Q: The target is a Bacteroidota secretion system C-terminal sorting domain-containing protein: MKKILTIALTVVSINLISQSFAVQENNMSLSGQYTDNDFSKNTFLEAFLDDSLTWEIVVDSMPSTWEFSNCFPTCYTVGVTSGDLVISNGQSYYLNCHIYPNNTAGEGIITMKISSITGTTEFVTWHGVAGNVGIINDFFNQKDKIKRIYNLNGQIVNDLIPNNIYIIELQNGLIYKTFVTN

The starting design is a 91-residue minibinder: QYIINSEGGGYYLPESKEEIAEFVSSLEEGVRKMVAAGQESETSRRLFELFAEYQRAAAAGASREALRRIARFIKPVFHQFLRSMPVPPLQ

Modelled complex:
Amino acid sequence: MKKILTIALTVVSINLISQSFAVQENNMSLSGQYTDNDFSKNTFLEAFLDDSLTWEIVVDSMPSTWEFSNCFPTCYTVGVTSGDLVISNGQSYYLNCHIYPNNTAGEGIITMKISSITGTTEFVTWHGVAGNVGIINDFFNQKDKIKRIYNLNGQIVNDLIPNNIYIIELQNGLIYKTFVTN
Amino acid sequence: QYIINSEGGGYYLPESKEEIAEFVSSLEEGVRKMVAAGQESETSRRLFELFAEYQRAAAAGASREALRRIARFIKPVFHQFLRSMPVPPLQ
């Protein structure tokens, strides 16, 4: 019993020692109203060895009006998507990403890849949902709200042909561009 | 089949390799048509780099997860492309 526990602890310890860092929580879920306009939830990166890391934001499933800013290793402005840092053994680093819905209901995923030259790689994901009461699919599920459809020459058309871009005018005056896949 | 608007993005990518390939292929065809019509931009050039990355990964036999990840990166750049396009005078 004592020998089995020692072996199990040794295996876990070896795996932990072989990694230069770990992230405490790799997946953060956020929810609120689309008017809240700043969603965030932090985690921490724990350094087990001195190392040099790179980070890169991978943007996935974000509405086009949504933005983000990274707060790792420091807080950046919108538009900064990659960088480097040096970590020191035993330090804990604040790790956060802010999602800005910009008054647009929707759902989005931000993933940060964190890599070391020694091979350790971690992915950290923020999943944001804005507008719990006014769901994002309302925007397209209200097709009876379409006033007119235009081609890119500004001419009225009646049909959306796949793999083409069109301009949608809604009854409420909103204008947006749309694309239908095969 | 997807209906994508410049101001939205609240849809999930498909899970199967075949459906992911169809999605990426549709977006590439749409971007190529727009560039052929004179709508070239830095964003369209970035999209072509990502489409090429997808094609290389698929040809190399990449896993479903790896291909889906590339498609996840394509999605927001395609929305940026749509958002950047000018609206012409409307009838």

Where does it sit?

A: Its N-terminal strand pairs with target residues Lys177 to Thr181. Binder Phe78 and Leu82 rest against target Phe179, while binder Met34 and Met85 cover target Leu152 and Ile165. Every structure and outcome here is a prediction from a modeled interface, not a measurement.

Q: With that as the baseline, is Y2L+Y12R predicted to bind better, worse or the same?

A: About the same, so the baseline stays. Binder Leu2 loses the tyrosine's packing against target Thr181 but keeps the backbone hydrogen bonds, which need no ring. Binder loop position 12 has no lasting contact before or after.

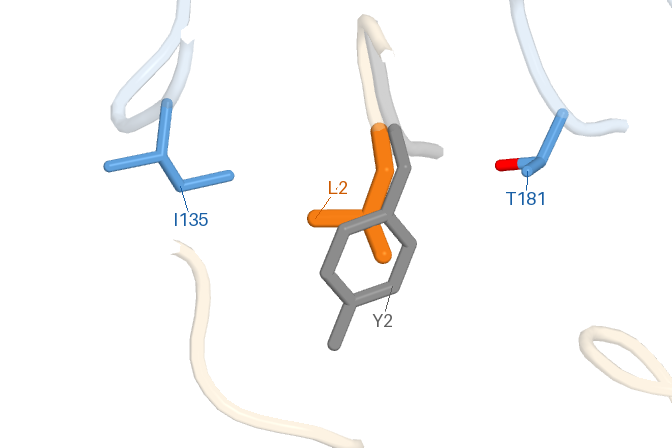
Y2L near target Ile135 and Thr181, with the old side chain gray, the new one orange and target residues blue. These views use one predicted model apiece and draw its polar contacts as dashes; the description keeps to bonds found in a majority of the models.

Q: Should Y2L+G10N be considered a downgrade?

A: No, a lateral move in the predictions, and it isn't kept. In a shifted pose, binder Leu2 reaches target Ile135 and Ile136, and binder loop residue Asn10 meets target Tyr34, without net benefit.

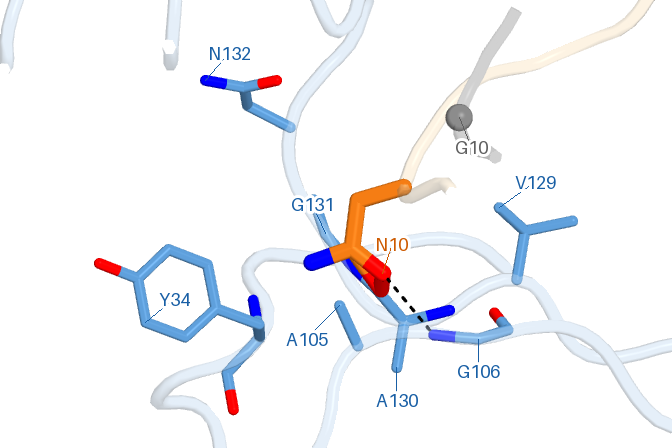
G10N near target Tyr34, Ala105 and Val129.

Q: Does N5Y+R69E improve binding?

A: No, predicted binding worsens, and the candidate cannot be placed reliably. Binder Asn5 lies against target Phe139 and Tyr176, where a bulky ring may not fit. The charge reversal in the binder's third helix could also matter, although Arg69 makes no steady contact.

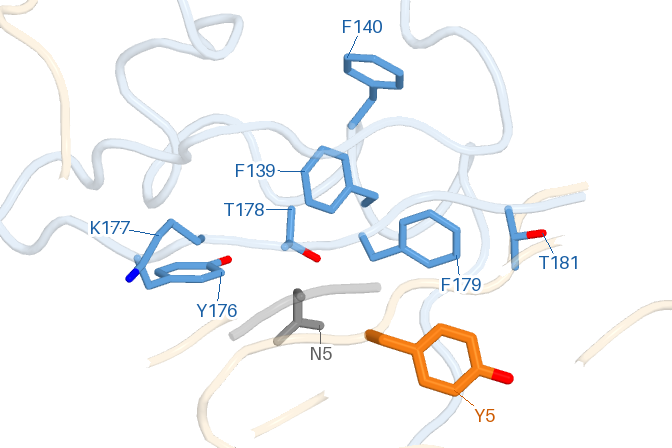
N5Y near target Phe139, Tyr176 and Thr178.

Q: Is I4R+Y12F better, worse or the same?

A: Worse as modeled, with no dependable pose. Binder Ile4 pairs with the target strand and leans on its Phe179, a greasy neighbor that may suit arginine poorly. That swap isn't separated from the loop change, however.

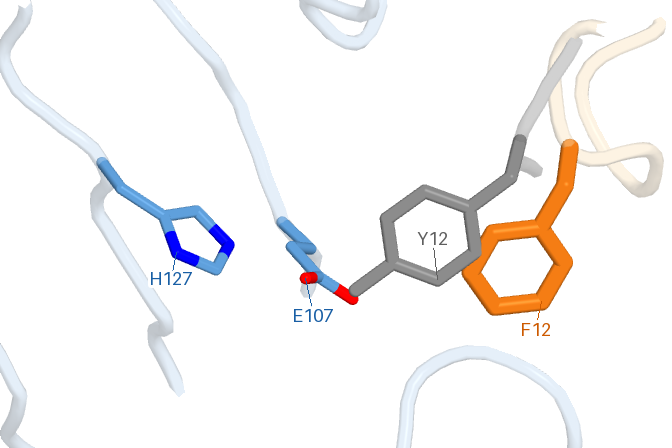
Y12F near target Glu107 and His127.

Q: Is I4L alone a downgrade?

A: No, essentially a sideways step in predicted binding, and the baseline stands. Binder Leu4 keeps its backbone pairing with target Phe179 but loses the packing there and the hydrogen bond to target Thr178. A similar hydrophobic side chain seems tolerated.

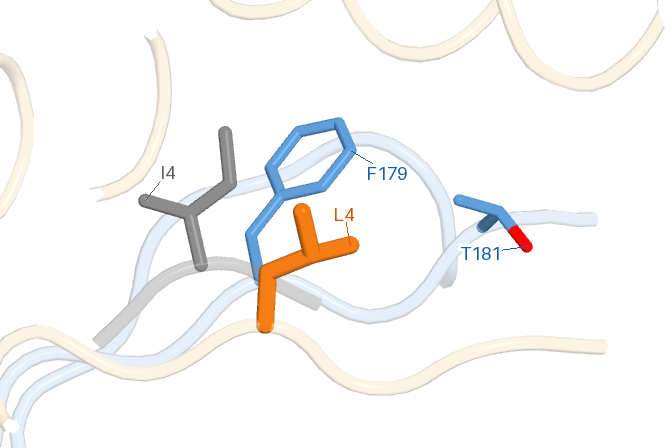
I4L near target Phe179 and Thr181.

Q: Does I3V improve binding?

A: No, it's predicted to be roughly neutral and isn't adopted. This binder strand residue still touches target Val180 and trades target Phe140 for Phe139 as the pose moves. The smaller branched side chain apparently suffices.

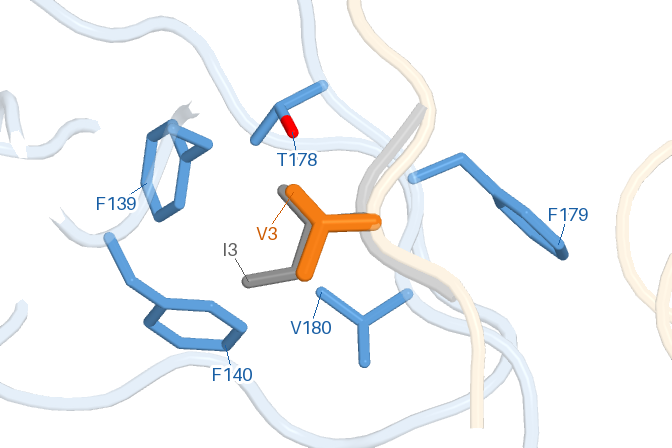
I3V near target Phe139, Phe140 and Val180.

Q: How does R72P+R83L compare with the baseline?

A: Worse in the predictions, and its placement is uncertain. Both swaps lie in the binder's third helix, where Arg72 has no steady contact and Arg83 bonds to target Lys177 through its backbone. Proline may disrupt that helix, though its effect isn't isolated.

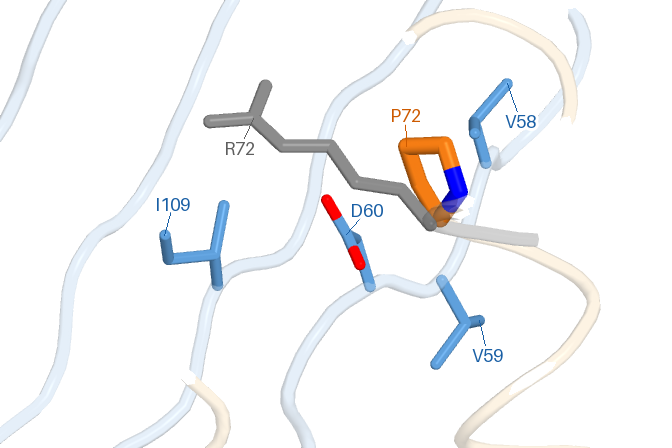
R72P near target Val58, Val59 and Asp60.

Q: Should M34A+R83F count as a downgrade?

A: No, a predicted upgrade, and it becomes the baseline. In the binder's first helix, Ala34 only grazes target Leu152 and Ile165, which methionine covers. Binder Phe83 retains the backbone bond to target Lys177. The pose shifts, bringing binder Asn5 against target Thr178 and binder Glu7 against target Tyr176. The smaller alanine may let the binder resettle, but the contacts don't clearly explain the gain, and neither swap earns sole credit.

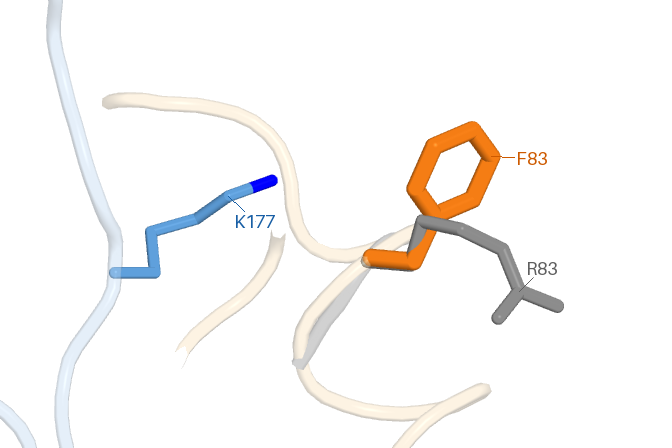
R83F near target Lys177.

Q: Does adding Y12R improve binding?

A: Yes, predicted binding improves greatly, making this the new baseline. Unlike the tyrosine, binder Arg12 brushes target Thr35, Asp36 and Asn37. Backbone hydrogen bonds also form from binder Ser6 to target Lys41 and from binder Gly9 to target Ser40. The positive charge may draw the loop toward this acidic stretch. Since the same swap is neutral alongside Y2L in the starting design, its value seems to depend on context.

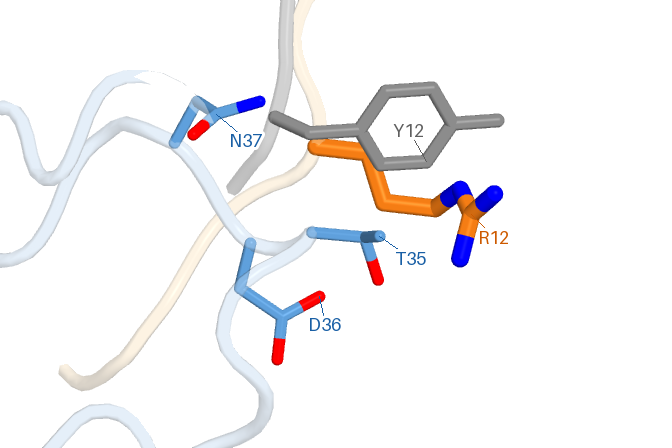
Y12R near target Thr35, Asp36 and Asn37.

Q: Is F78V+F83V better, worse or the same?

A: Far worse by prediction. In the current baseline, binder Phe78 meets target Phe179, and binder Phe83 meets target Asn42 and Tyr94. The valines keep those partners, and Val83 adds target Phe44, but the bond from binder Ser6 to target Lys41 disappears. Valine probably fills these spaces less well, and it is less comfortable in a helix.

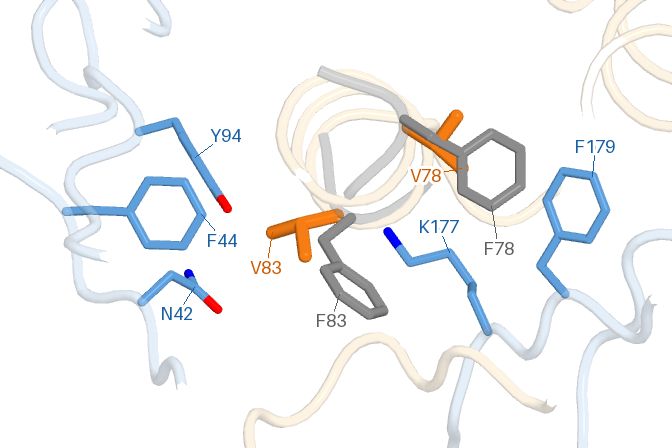
F78V+F83V near target Asn42, Phe44, Tyr94 and Phe179.

Q: Is R72K+F83M a downgrade?

A: Yes, a large predicted one. Binder Arg72 now forms a salt bridge with target Glu67 and lies against target Tyr100, and lysine preserves both. Binder Met83 likewise keeps phenylalanine's partners. Elsewhere, binder Ser6 loses target Lys41, and binder His79 leaves target His98. A flat ring at binder position 83 may matter, but the local contacts don't account for the drop.

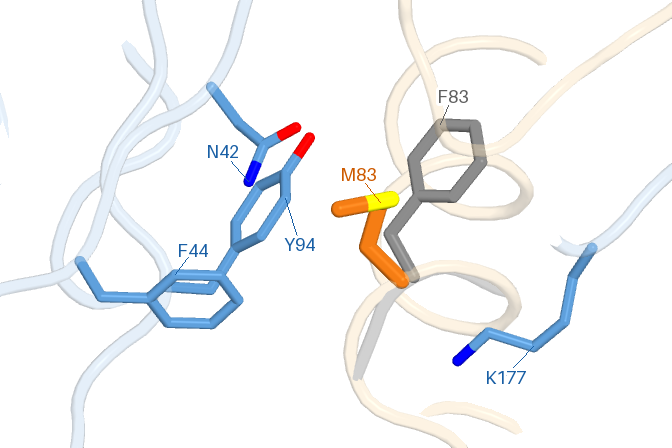
F83M near target Asn42, Phe44 and Tyr94.

Q: Does G8E+R12P improve binding?

A: No, modeled binding is far worse. Binder position 8 moves from the edge of target Ser40 and Lys41 to target Ile136, and binder Pro12 loses the arginine's light contacts. The loop's backbone bonds to target Ser40 and Lys41 also vanish. Added negative charge, lost flexibility or both could be responsible.

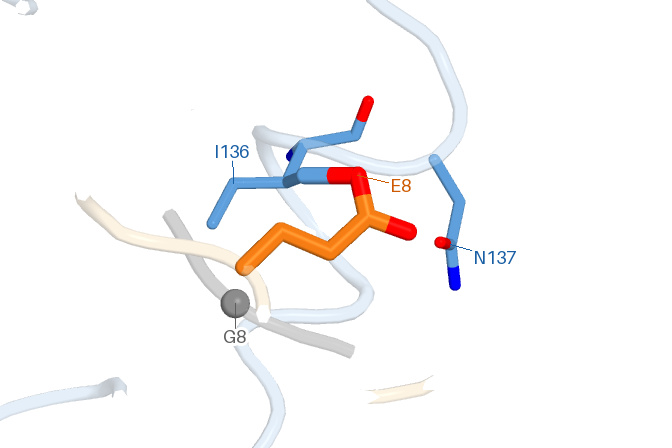
G8E near target Ile136 and Asn137.

Q: Where does R72P+F78H rank against the baseline?

A: Far below it in the predictions, with no trustworthy pose. Proline cannot make binder Arg72's salt bridge to target Glu67 and may kink the helix. Histidine offers target Phe179 a more polar partner than binder Phe78 does. Either could hurt.

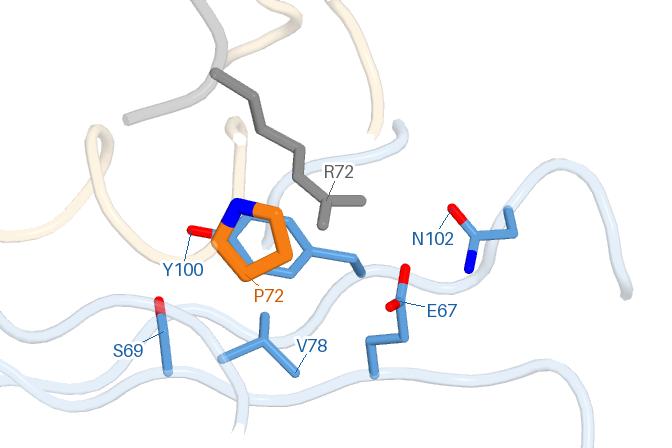
R72P near target Glu67, Tyr100 and Asn102.

Q: Should I4Q+F73E be considered a downgrade?

A: Yes, a severe one as modeled. Binder Ile4 bonds through its backbone to target Thr178 and Phe179, while binder Phe73, in the third helix, covers target Cys75, Tyr76 and Thr77. Neither replacement holds a contact, and binder Tyr2 also loses its pairing with target Thr181. Polar side chains appear to suit one or both sites poorly.

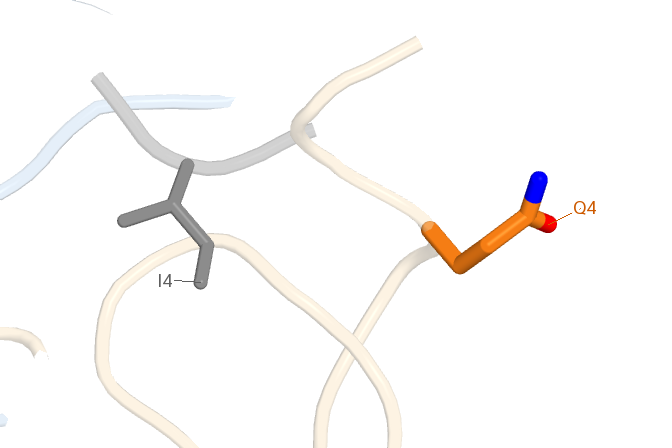
I4Q, with no target residue near enough to be drawn.

Q: Does I3M+P88F improve binding?

A: No, it weakens predicted binding, so the baseline holds. Binder Met3 still touches target Val180. In the binder's tail, Phe88 keeps target Leu152 but exchanges target Ile167 for Asn153 and Gly154, and binder Gln91 loses its hydrogen bonds to target Gly154 and Ile156. Proline's rigidity may position the tail, though the strand swap could contribute.

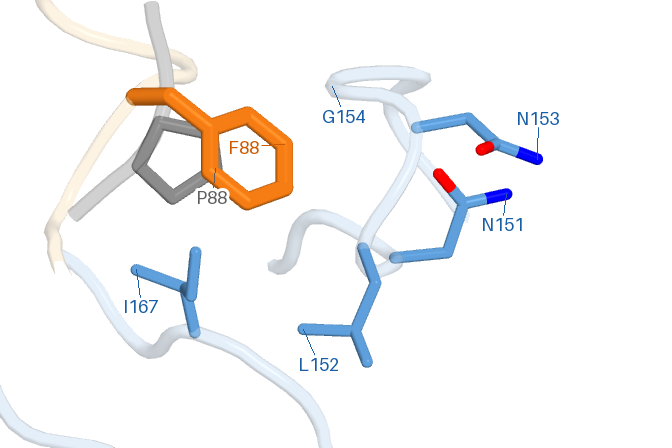
P88F near target Leu152, Asn153, Gly154 and Ile167.

Q: Which candidate is best overall?

A: The one carrying Y12R+M34A+R83F, predicted to bind far better than the start, with a confidently modeled interface: QYIINSEGGGYRLPESKEEIAEFVSSLEEGVRKAVAAGQESETSRRLFELFAEYQRAAAAGASREALRRIARFIKPVFHQFLFSMPVPPLQ

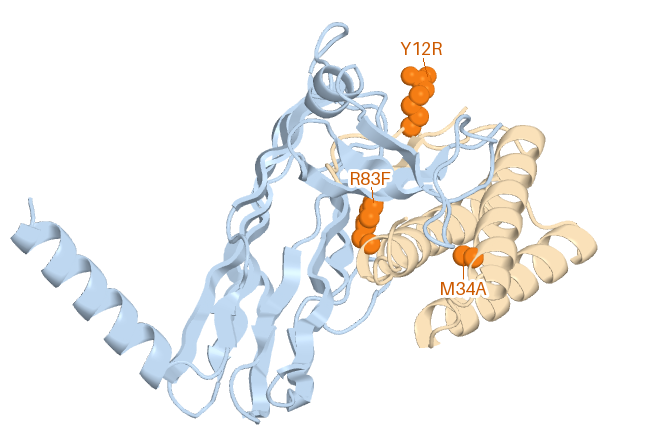
The whole final complex, with the target pale blue, the binder pale orange and the Y12R+M34A+R83F side chains as orange spheres.

Q: What does this target want from a binder?

A: The predictions favor backbone pairing along target Lys177 to Thr181, with branched hydrophobic residues at binder positions 3 and 4. They favor a flexible, glycine-rich loop followed by Arg12 near target Asp36. That arginine is the only gain traced to a single swap, and it appears with binder Ala34 and Phe83 already present.

On the binder's third helix, they favor aromatic Phe73, Phe78 and Phe83 against target Tyr76, Phe179 and Tyr94 respectively, plus Arg72 facing target Glu67. In the tail, they favor Pro88 beside target Leu152 and Ile167. These preferences are less certain because they come from paired swaps. With the same caution, the predictions argue against proline at binder position 72, smaller or polar replacements for those aromatics, strongly polar residues at position 4, a bulky ring at position 5, and a stiffer, more acidic loop.